# Binder variants at the C-terminal helix of a BLUF domain-containing protein

## Starting design

The target was the BLUF domain-containing protein from *Sphingomonas daechungensis*; BLUF domains are known as flavin-binding blue-light sensors. The binder was a 75-residue minibinder. Both the structures and the binding changes described here were computed, not measured in any experiment.

Target sequence: MQLTSVTYTSLARANLPQAELETIQELSRAQNRAADITGLLVFNGTHFLQVVEGPERAIQGLIDRLRQDPRHSGFEIRDQRKVVSRSFPDWQMELIQVAPSLFEAREAIVDCLPDTVSDVIHMRLLRMTELISTISFQN

Starting binder sequence: SRAKEELERLIDEMIAAMIKAKSEEEIDRVAEEYFRKSEEALAQVPASDAEDYRFDLRHYAELAKSLLRFAEERQ

Predicted complex (target, then binder):
Amino acid sequence: MQLTSVTYTSLARANLPQAELETIQELSRAQNRAADITGLLVFNGTHFLQVVEGPERAIQGLIDRLRQDPRHSGFEIRDQRKVVSRSFPDWQMELIQVAPSLFEAREAIVDCLPDTVSDVIHMRLLRMTELISTISFQN
Amino acid sequence: SRAKEELERLIDEMIAAMIKAKSEEEIDRVAEEYFRKSEEALAQVPASDAEDYRFDLRHYAELAKSLLRFAEERQ
């Protein structure tokens, strides 16, 4: 089966409530299960970073919906590639919330990733989270 | 391999430099410097790995610039 993996970043709506984050996760899980999409959503208080994987048509449909979603802005695809296996085979959508500090962000990501995550995706998640958590909070 | 380890080190150094940058122009200069520093190691890894590393070097710079624009707009 040919799978597509997409990584994106976006700016979350200001003061997004915790309850709304939980609703986003629950609705995403249901929609992703139906579309054979798996992935990870990281939120640091200001930005989303997401990796999603699945059939190409399903992924394109998700991207089209994400571009129109008013709960975030500044949607930018950071990587899009074909892959032979899933990094998150059992996660319809897992939300990881990270503290703004670099140290806590690294540990939250490292400790939560399943063994199936490729080294490439692992390092990208660590590095993108580091950038987001440091630059977005600088003055 | 040694070449891969060198590339991973260079990417982490580039990110540390971008975190300190104060402008998009400075981020572009850092990216150019680290592409140059990476050329020898890129030649020593398989072509598919080299493509992934070149992609990463470029896209970390683009992400850093996007984040800097966000931080400036917030101010």

The starting design laid its first and third helices against the target's helical stretch from Val120 to Ser136 and the strands beside it. On helix 1, binder Glu8 and Asp12 formed salt bridges with target Arg127, while Ile11, Ile15 and Ile19 lay along the target helix. On helix 3, binder Asp52 and Asp56 paired with target Arg81 and Arg124. Next to them, binder Tyr60, Leu63, Leu67 and Phe70 covered a largely apolar strip including target Met128, Leu131, Ile132 and Ile135. This design was the first reference.

## L63K + L67F

Against the reference, the L63K + L67F design lost heavily on predicted affinity, and the reference was kept. Both residues sat mid-helix 3, where Leu63 touched target Arg78, Met128 and Leu131, and Leu67 touched His47, Leu131, Ile132 and Ile135. Neither new side chain could be placed reliably in the model, so the new contacts cannot be read. A plausible factor is the positive charge of Lys63, brought near target Arg78 and into apolar surroundings, but the two mutations were not separated.

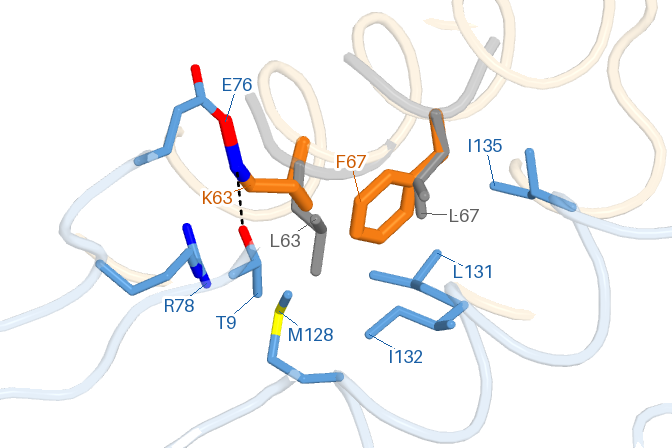
Close-up of L63K and L67F with target residues including Arg78, Met128, Leu131 and Ile135; the old side chains are gray, the new ones orange and the target's residues blue. Throughout, dashed lines are the polar contacts of just the one model drawn; the text counts only contacts that most of the models share.

## I15L + R74Q

Introducing I15L + R74Q gave essentially no shift in predicted binding, and the reference stayed as it was. On helix 1, Leu15 kept the contacts Ile15 had made with target Arg127 and Leu131, as might be expected of two apolar side chains of equal size. Near the end of helix 3, Arg74 had hydrogen-bonded to the backbone of target Ser136, and Gln74 held no lasting contact. The contacts do not show why that loss cost so little.

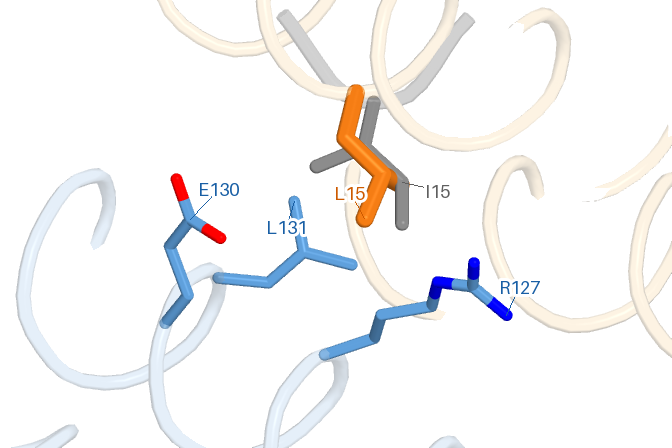
Close-up of I15L with target Arg127, Glu130 and Leu131.

## M18F + A71R

Relative to the reference, M18F + A71R strengthened the modelled association with the target, and both mutations were carried forward. On helix 1, Met18 had only grazed target Ile135, and Phe18 made similarly slight contact with Leu131 and Ile135. The larger change was on helix 3: Ala71 had been marginal, whereas Arg71 hydrogen-bonded to the backbone of target Ile135 and Gln138 and lay against Gln138 and Asn139. The Arg74 bond to Ser136 was lost. The longer, polar Arg71 probably helped, though the pair was not tested apart.

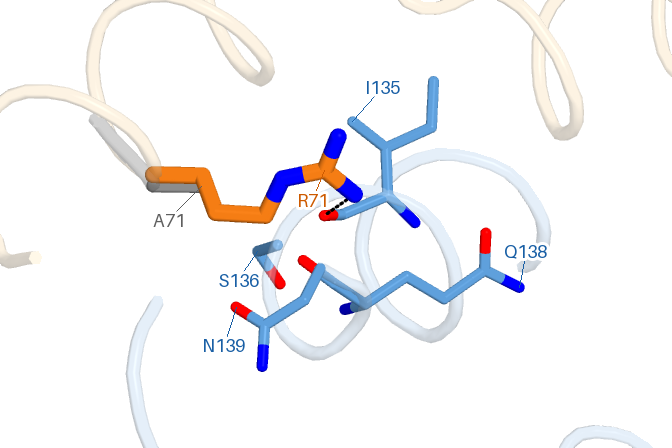
Close-up of A71R with target Ile135, Ser136, Gln138 and Asn139.

## F55E

Against the reference, the F55E design tied on predicted affinity and was not adopted. Phe55, on the outer part of helix 3, had rested on target Arg78, Asp79 and Arg124. Glu55 settled into no stable contact, despite the arginines nearby. Elsewhere, binder Phe18 now reached Leu131 and Leu63 reached Ile132, which may have offset the loss; less favorably, binder Asp56 came close to the like-charged target Asp79.

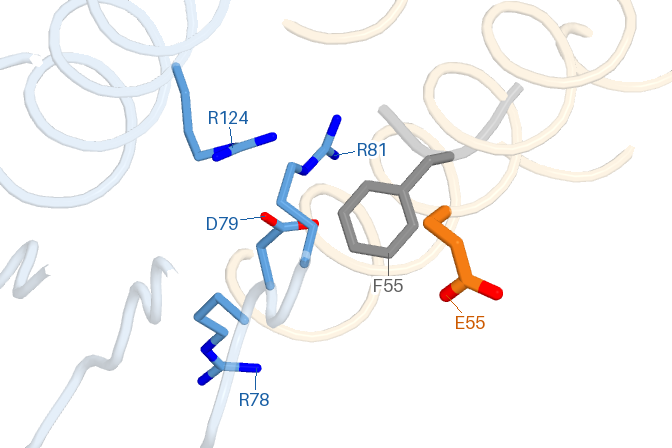
Close-up of F55E with target Arg78, Asp79, Arg81 and Arg124.

## L67I

Introducing L67I gave a decline in predicted binding, so Leu67 was retained. From the middle of helix 3, Leu67 had covered target His47, Leu131, Ile132 and Ile135. Ile67 kept the two isoleucines and gained Ser136, but lost His47 and Leu131. Since both side chains are apolar and equal in size, the difference in branching seems the likeliest cause. New contacts from binder Phe18 and Leu63 did not make up for it.

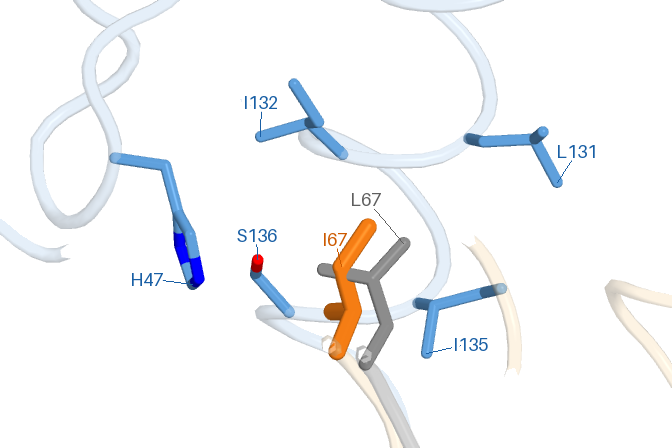
Close-up of L67I with target His47, Leu131, Ile132, Ile135 and Ser136.

## L63A + L68F

Relative to the reference, L63A + L68F greatly weakened the predicted association with the target, and neither mutation was kept. Leu63 had covered target Arg78, Met128 and Leu131; the much smaller Ala63 still met the first two but no longer Leu131. Position 68, also on helix 3, only grazed target Ile135 before and after. Lost apolar bulk at position 63 is therefore the likelier explanation, although L68F was never tested alone.

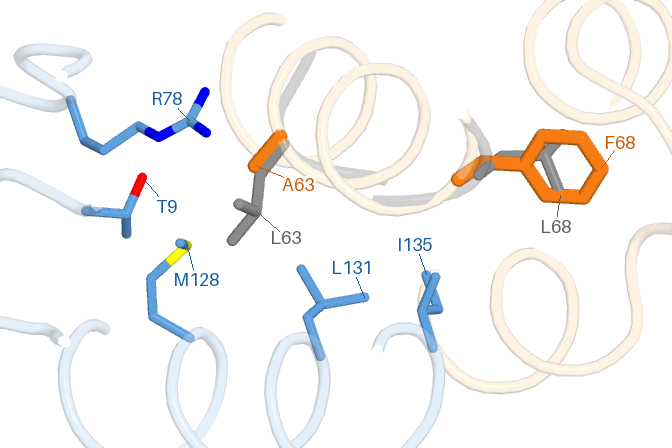
Close-up of L63A and L68F with target Thr9, Arg78, Met128, Leu131 and Ile135.

## D52N + L68E

Against the reference, the D52N + L68E design lost on predicted affinity, and the reference stood. Asp52, near the start of helix 3, had formed a salt bridge with target Arg81. Asn52 kept a hydrogen bond to that arginine but, being neutral, could not keep the charge pairing, which may account for part of the decline. Glu68, like Leu68, made only slight contact with target Ile135, and its share remains unknown. Several new contacts, including one from binder Ser66 to target Arg78, did not rescue the design.

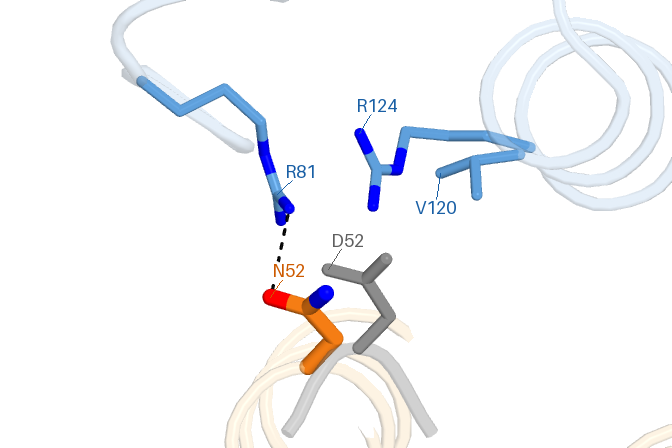
Close-up of D52N with target Arg81, Val120 and Arg124.

## H59E

Introducing H59E gave an improvement in predicted binding, and the mutation joined the reference. His59, on helix 3, had made slight contact with target Arg78; Glu59 touched Arg78 and Ile77, again lightly. A negative charge beside a positive arginine is a reasonable explanation. In addition, binder Leu63 gained target Thr9, and Arg74 regained its hydrogen bond to the backbone of Ser136.

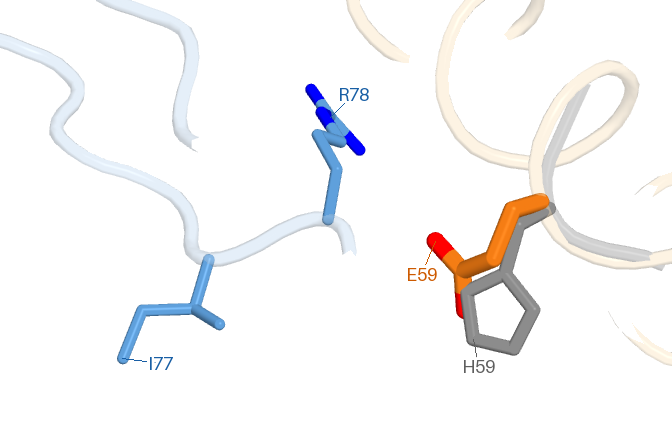
Close-up of H59E with target Ile77 and Arg78.

## L67W

Relative to the reference, L67W greatly weakened the modelled association with the target, and Leu67 stayed. Trp67 still met target His47, Ile132 and Ile135, and it hydrogen-bonded to the backbone of Leu131. Around it, however, binder Leu63 lost Thr9, Phe70 lost Ser136, and Arg71 lost its bond to the backbone of Ile135. The much larger ring system probably disturbed its neighbors.

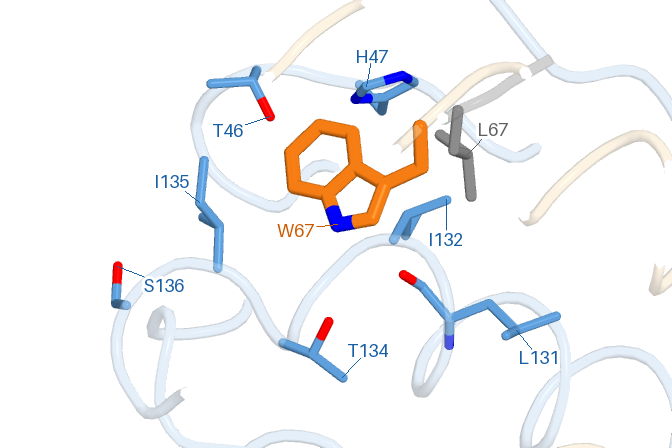
Close-up of L67W with target residues including His47, Leu131, Ile132 and Ile135.

## Y60E + Q75H

Against the reference, the Y60E + Q75H design lost on predicted affinity and was set aside. Tyr60, on helix 3, had lain across target Arg127, Met128 and Leu131, while Glu60 kept only Leu131. Replacing an aromatic ring with a charged chain beside apolar residues may explain the decline. At the binder's C-terminus, position 75 made marginal contacts either way, with His75 retaining Asn139 but not Gln138. The mutations were not separated.

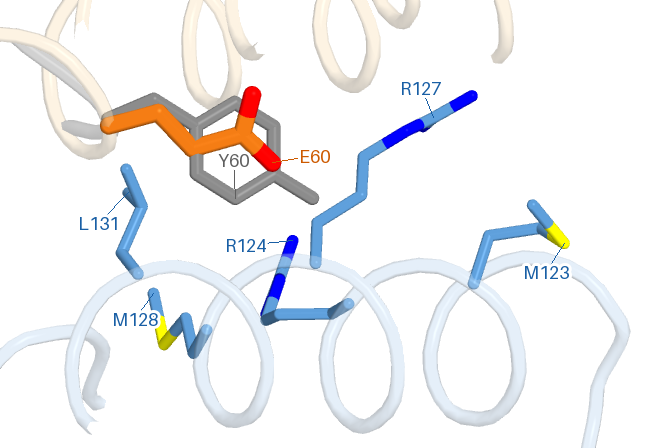
Close-up of Y60E with target Met123, Arg124, Arg127, Met128 and Leu131.

## R71W

Introducing R71W gave essentially no shift in predicted binding, so Arg71 remained. Trp71 kept a hydrogen bond to the backbone of target Ile135 and exchanged Arg71's contact with Gln138 for a broader one with Ile135, Ser136 and Phe137. Against this, binder Phe70 and Arg74 both lost their contacts with Ser136. These gains and losses may have roughly cancelled.

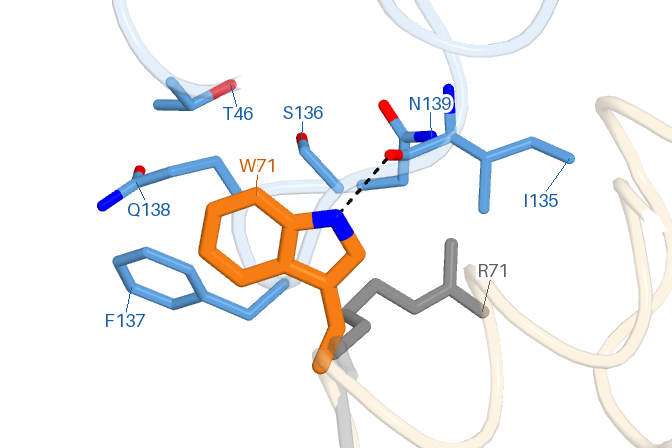
Close-up of R71W with target residues including Ile135, Ser136, Phe137 and Gln138.

## E8D

Relative to the reference, E8D did not appreciably alter the predicted association with the target, and Glu8 was kept. Near the start of helix 1, Glu8 had met target Arg127 twice, through a side-chain salt bridge and a backbone hydrogen bond. Asp8 kept the salt bridge but lost the backbone bond. The preserved negative charge may be what mattered most here.

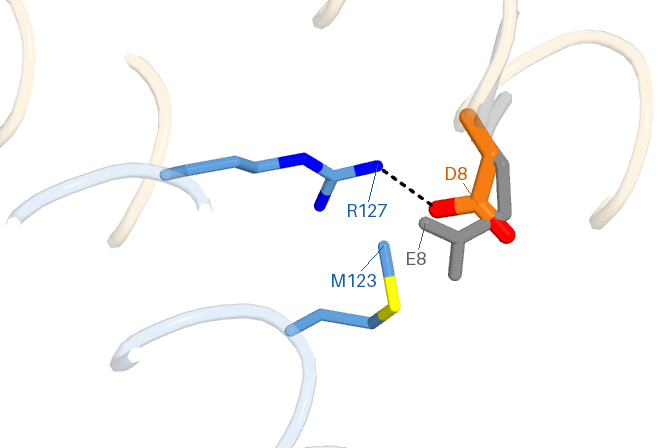
Close-up of E8D with target Met123 and Arg127.

## Y60F + F70E

Against the reference, the Y60F + F70E design won on predicted affinity, and both mutations were carried forward. Phe60 kept Tyr60's contacts with target Arg127, Met128 and Leu131 and added Arg124. Farther along helix 3, Phe70 had rested on target Leu11, His47 and Ser136; Glu70 gave these up for a hydrogen bond to His47. Binder Asp52 also gained a salt bridge with Arg124. Phe60 retained the aromatic ring among apolar neighbors, which may have helped, but the credit cannot be divided between the two mutations.

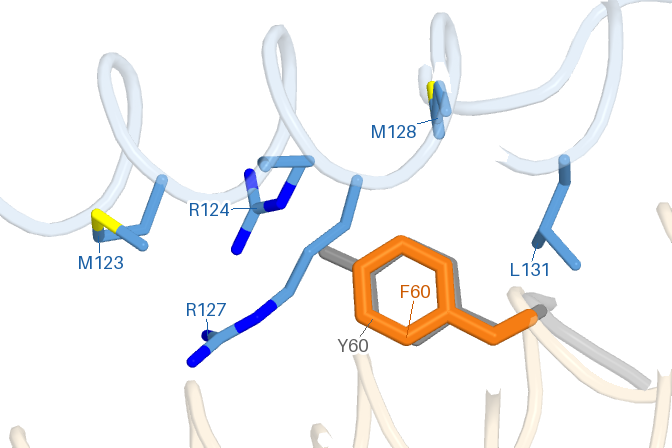
Close-up of Y60F with target Met123, Arg124, Arg127, Met128 and Leu131.

## I15Q

Introducing I15Q gave essentially no shift in predicted binding, and Ile15 stayed. Gln15 still lay against target Arg127 and Leu131 and added a hydrogen bond to the backbone of Arg127. That polar contact may have balanced the loss of an apolar side chain.

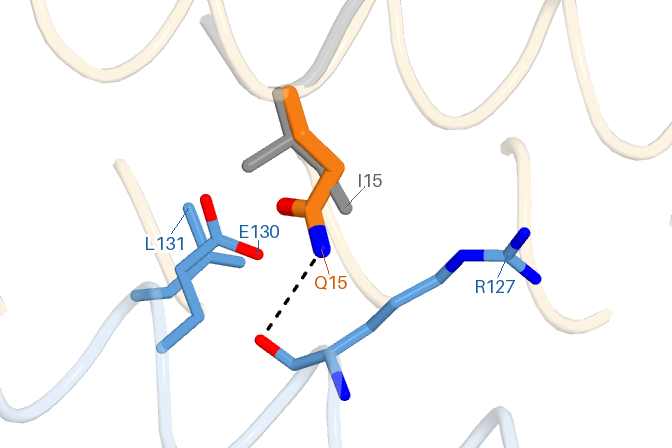
Close-up of I15Q with target Arg127, Glu130 and Leu131.

## A64L + R69T

Relative to the reference, A64L + R69T weakened the predicted association with the target, and neither was adopted. Ala64, on helix 3, had grazed target Leu131 and Ile135; Leu64 made firmer contact with Ile135. Position 69 had no lasting contact before or after. Elsewhere, binder Asp52 lost its salt bridge with Arg124, Phe55 lost contact with the same arginine, and Glu8 lost its backbone bond to Arg127. The bulkier Leu64 may have shifted the helix, but this is tentative.

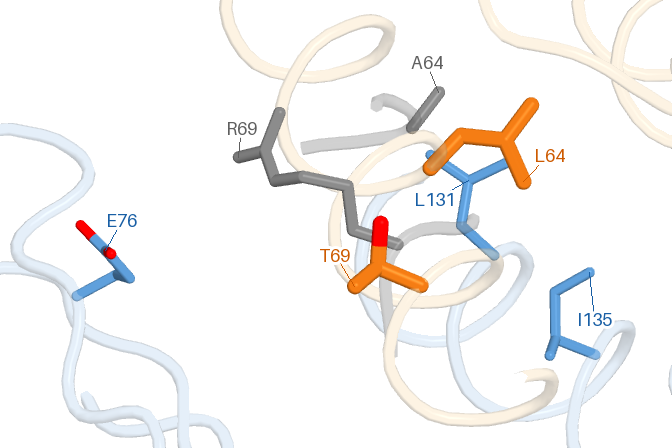
Close-up of A64L and R69T with target Glu76, Leu131 and Ile135.

## E59V + R71L

Against the reference, the E59V + R71L design tied on predicted affinity, leaving the reference unchanged. Glu59 had formed a salt bridge with target Arg78; Val59 touched Arg78 and Met128 without one. Leu71 kept contact with Gln138 but lost Arg71's hydrogen bonds to the backbone of Ile135 and Gln138. The contacts do not explain why these losses cost so little.

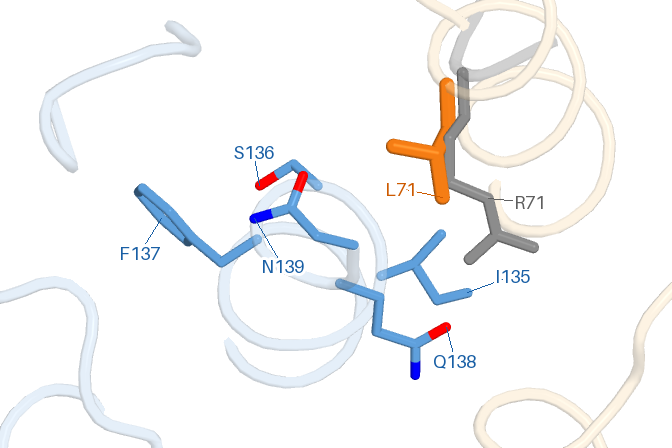
Close-up of R71L with target residues including Ile135, Ser136, Gln138 and Asn139.

## I15V + S66T

Introducing I15V + S66T gave essentially no shift in predicted binding, and neither was adopted. Val15, slightly smaller but still apolar, kept target Arg127 and Leu131. On helix 3, Ser66 had hydrogen-bonded to target Glu76 and Arg78, whereas Thr66 only brushed them. A new contact between binder Leu63 and target Ile132 may have compensated.

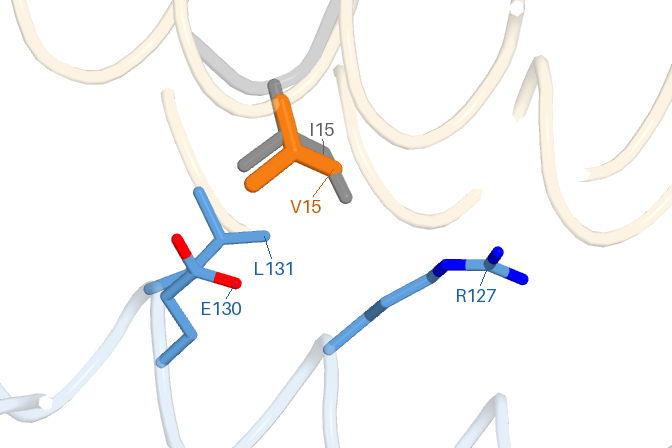
Close-up of I15V with target Arg127, Glu130 and Leu131.

## D12E + E62S

Relative to the reference, D12E + E62S did not appreciably alter the modelled association with the target, and the reference was retained. On helix 1, Asp12 had formed a salt bridge with target Arg127, while Glu12 made only slight contact. Position 62, on helix 3, grazed Arg78 before and after. Binder Glu8, which also pairs with Arg127, may have cushioned the change.

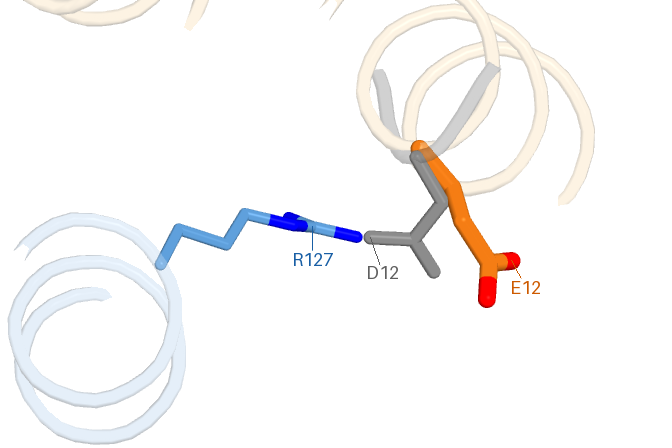
Close-up of D12E with target Arg127.

## Final design

The best design overall carried M18F + A71R + H59E + Y60F + F70E and was predicted to bind far better than the starting design.

Final binder sequence: SRAKEELERLIDEMIAAFIKAKSEEEIDRVAEEYFRKSEEALAQVPASDAEDYRFDLREFAELAKSLLREREERQ

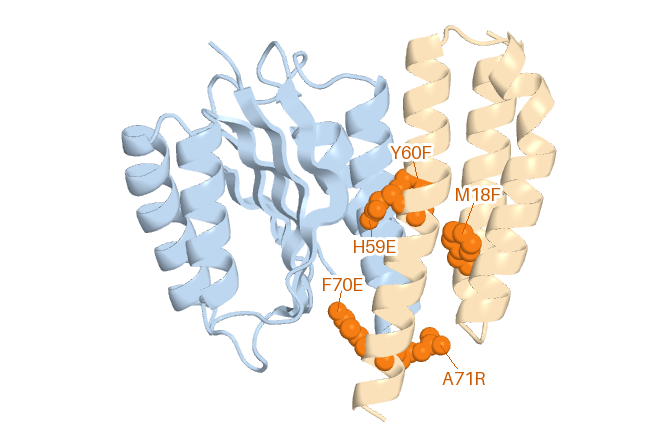
The whole final complex, with the target in pale blue, the binder in pale orange and the side chains that differ from the start as orange spheres.

## What this target wants from a binder

The predictions favor an apolar core on helix 3, set against target Met128, Leu131, Ile132 and Ile135. Position 67 is the most exacting: Leu did best, while Ile and Trp each did worse alone, and Phe failed alongside L63K. Position 63 also appears to need a large apolar side chain, since both Lys and Ala featured in heavy losses, though always with a second mutation. Position 60 appears to favor an aromatic residue, with Phe in a winning pair and Glu in a losing one.

Around this core, the target's arginines favor acidic partners. Glu59 near Arg78 has the clearest support, having improved the prediction alone, although Val59 later tied alongside R71L. Asp52 is worth keeping near Arg81 and Arg124, with the caution that D52N was tested only with L68E. At Arg127, Glu8 could be shortened to Asp without appreciable change.

Other positions are more forgiving. Position 15 accepted Leu, Val and Gln, and position 55 accepted Glu. Position 71 gained from Arg in a pair, yet Trp and Leu later held level. What the predictions advise against is reshaping Leu67, shrinking or charging Leu63, and placing a charge at position 60. Added bulk at position 64 also deserves caution, since A64L lost alongside R69T.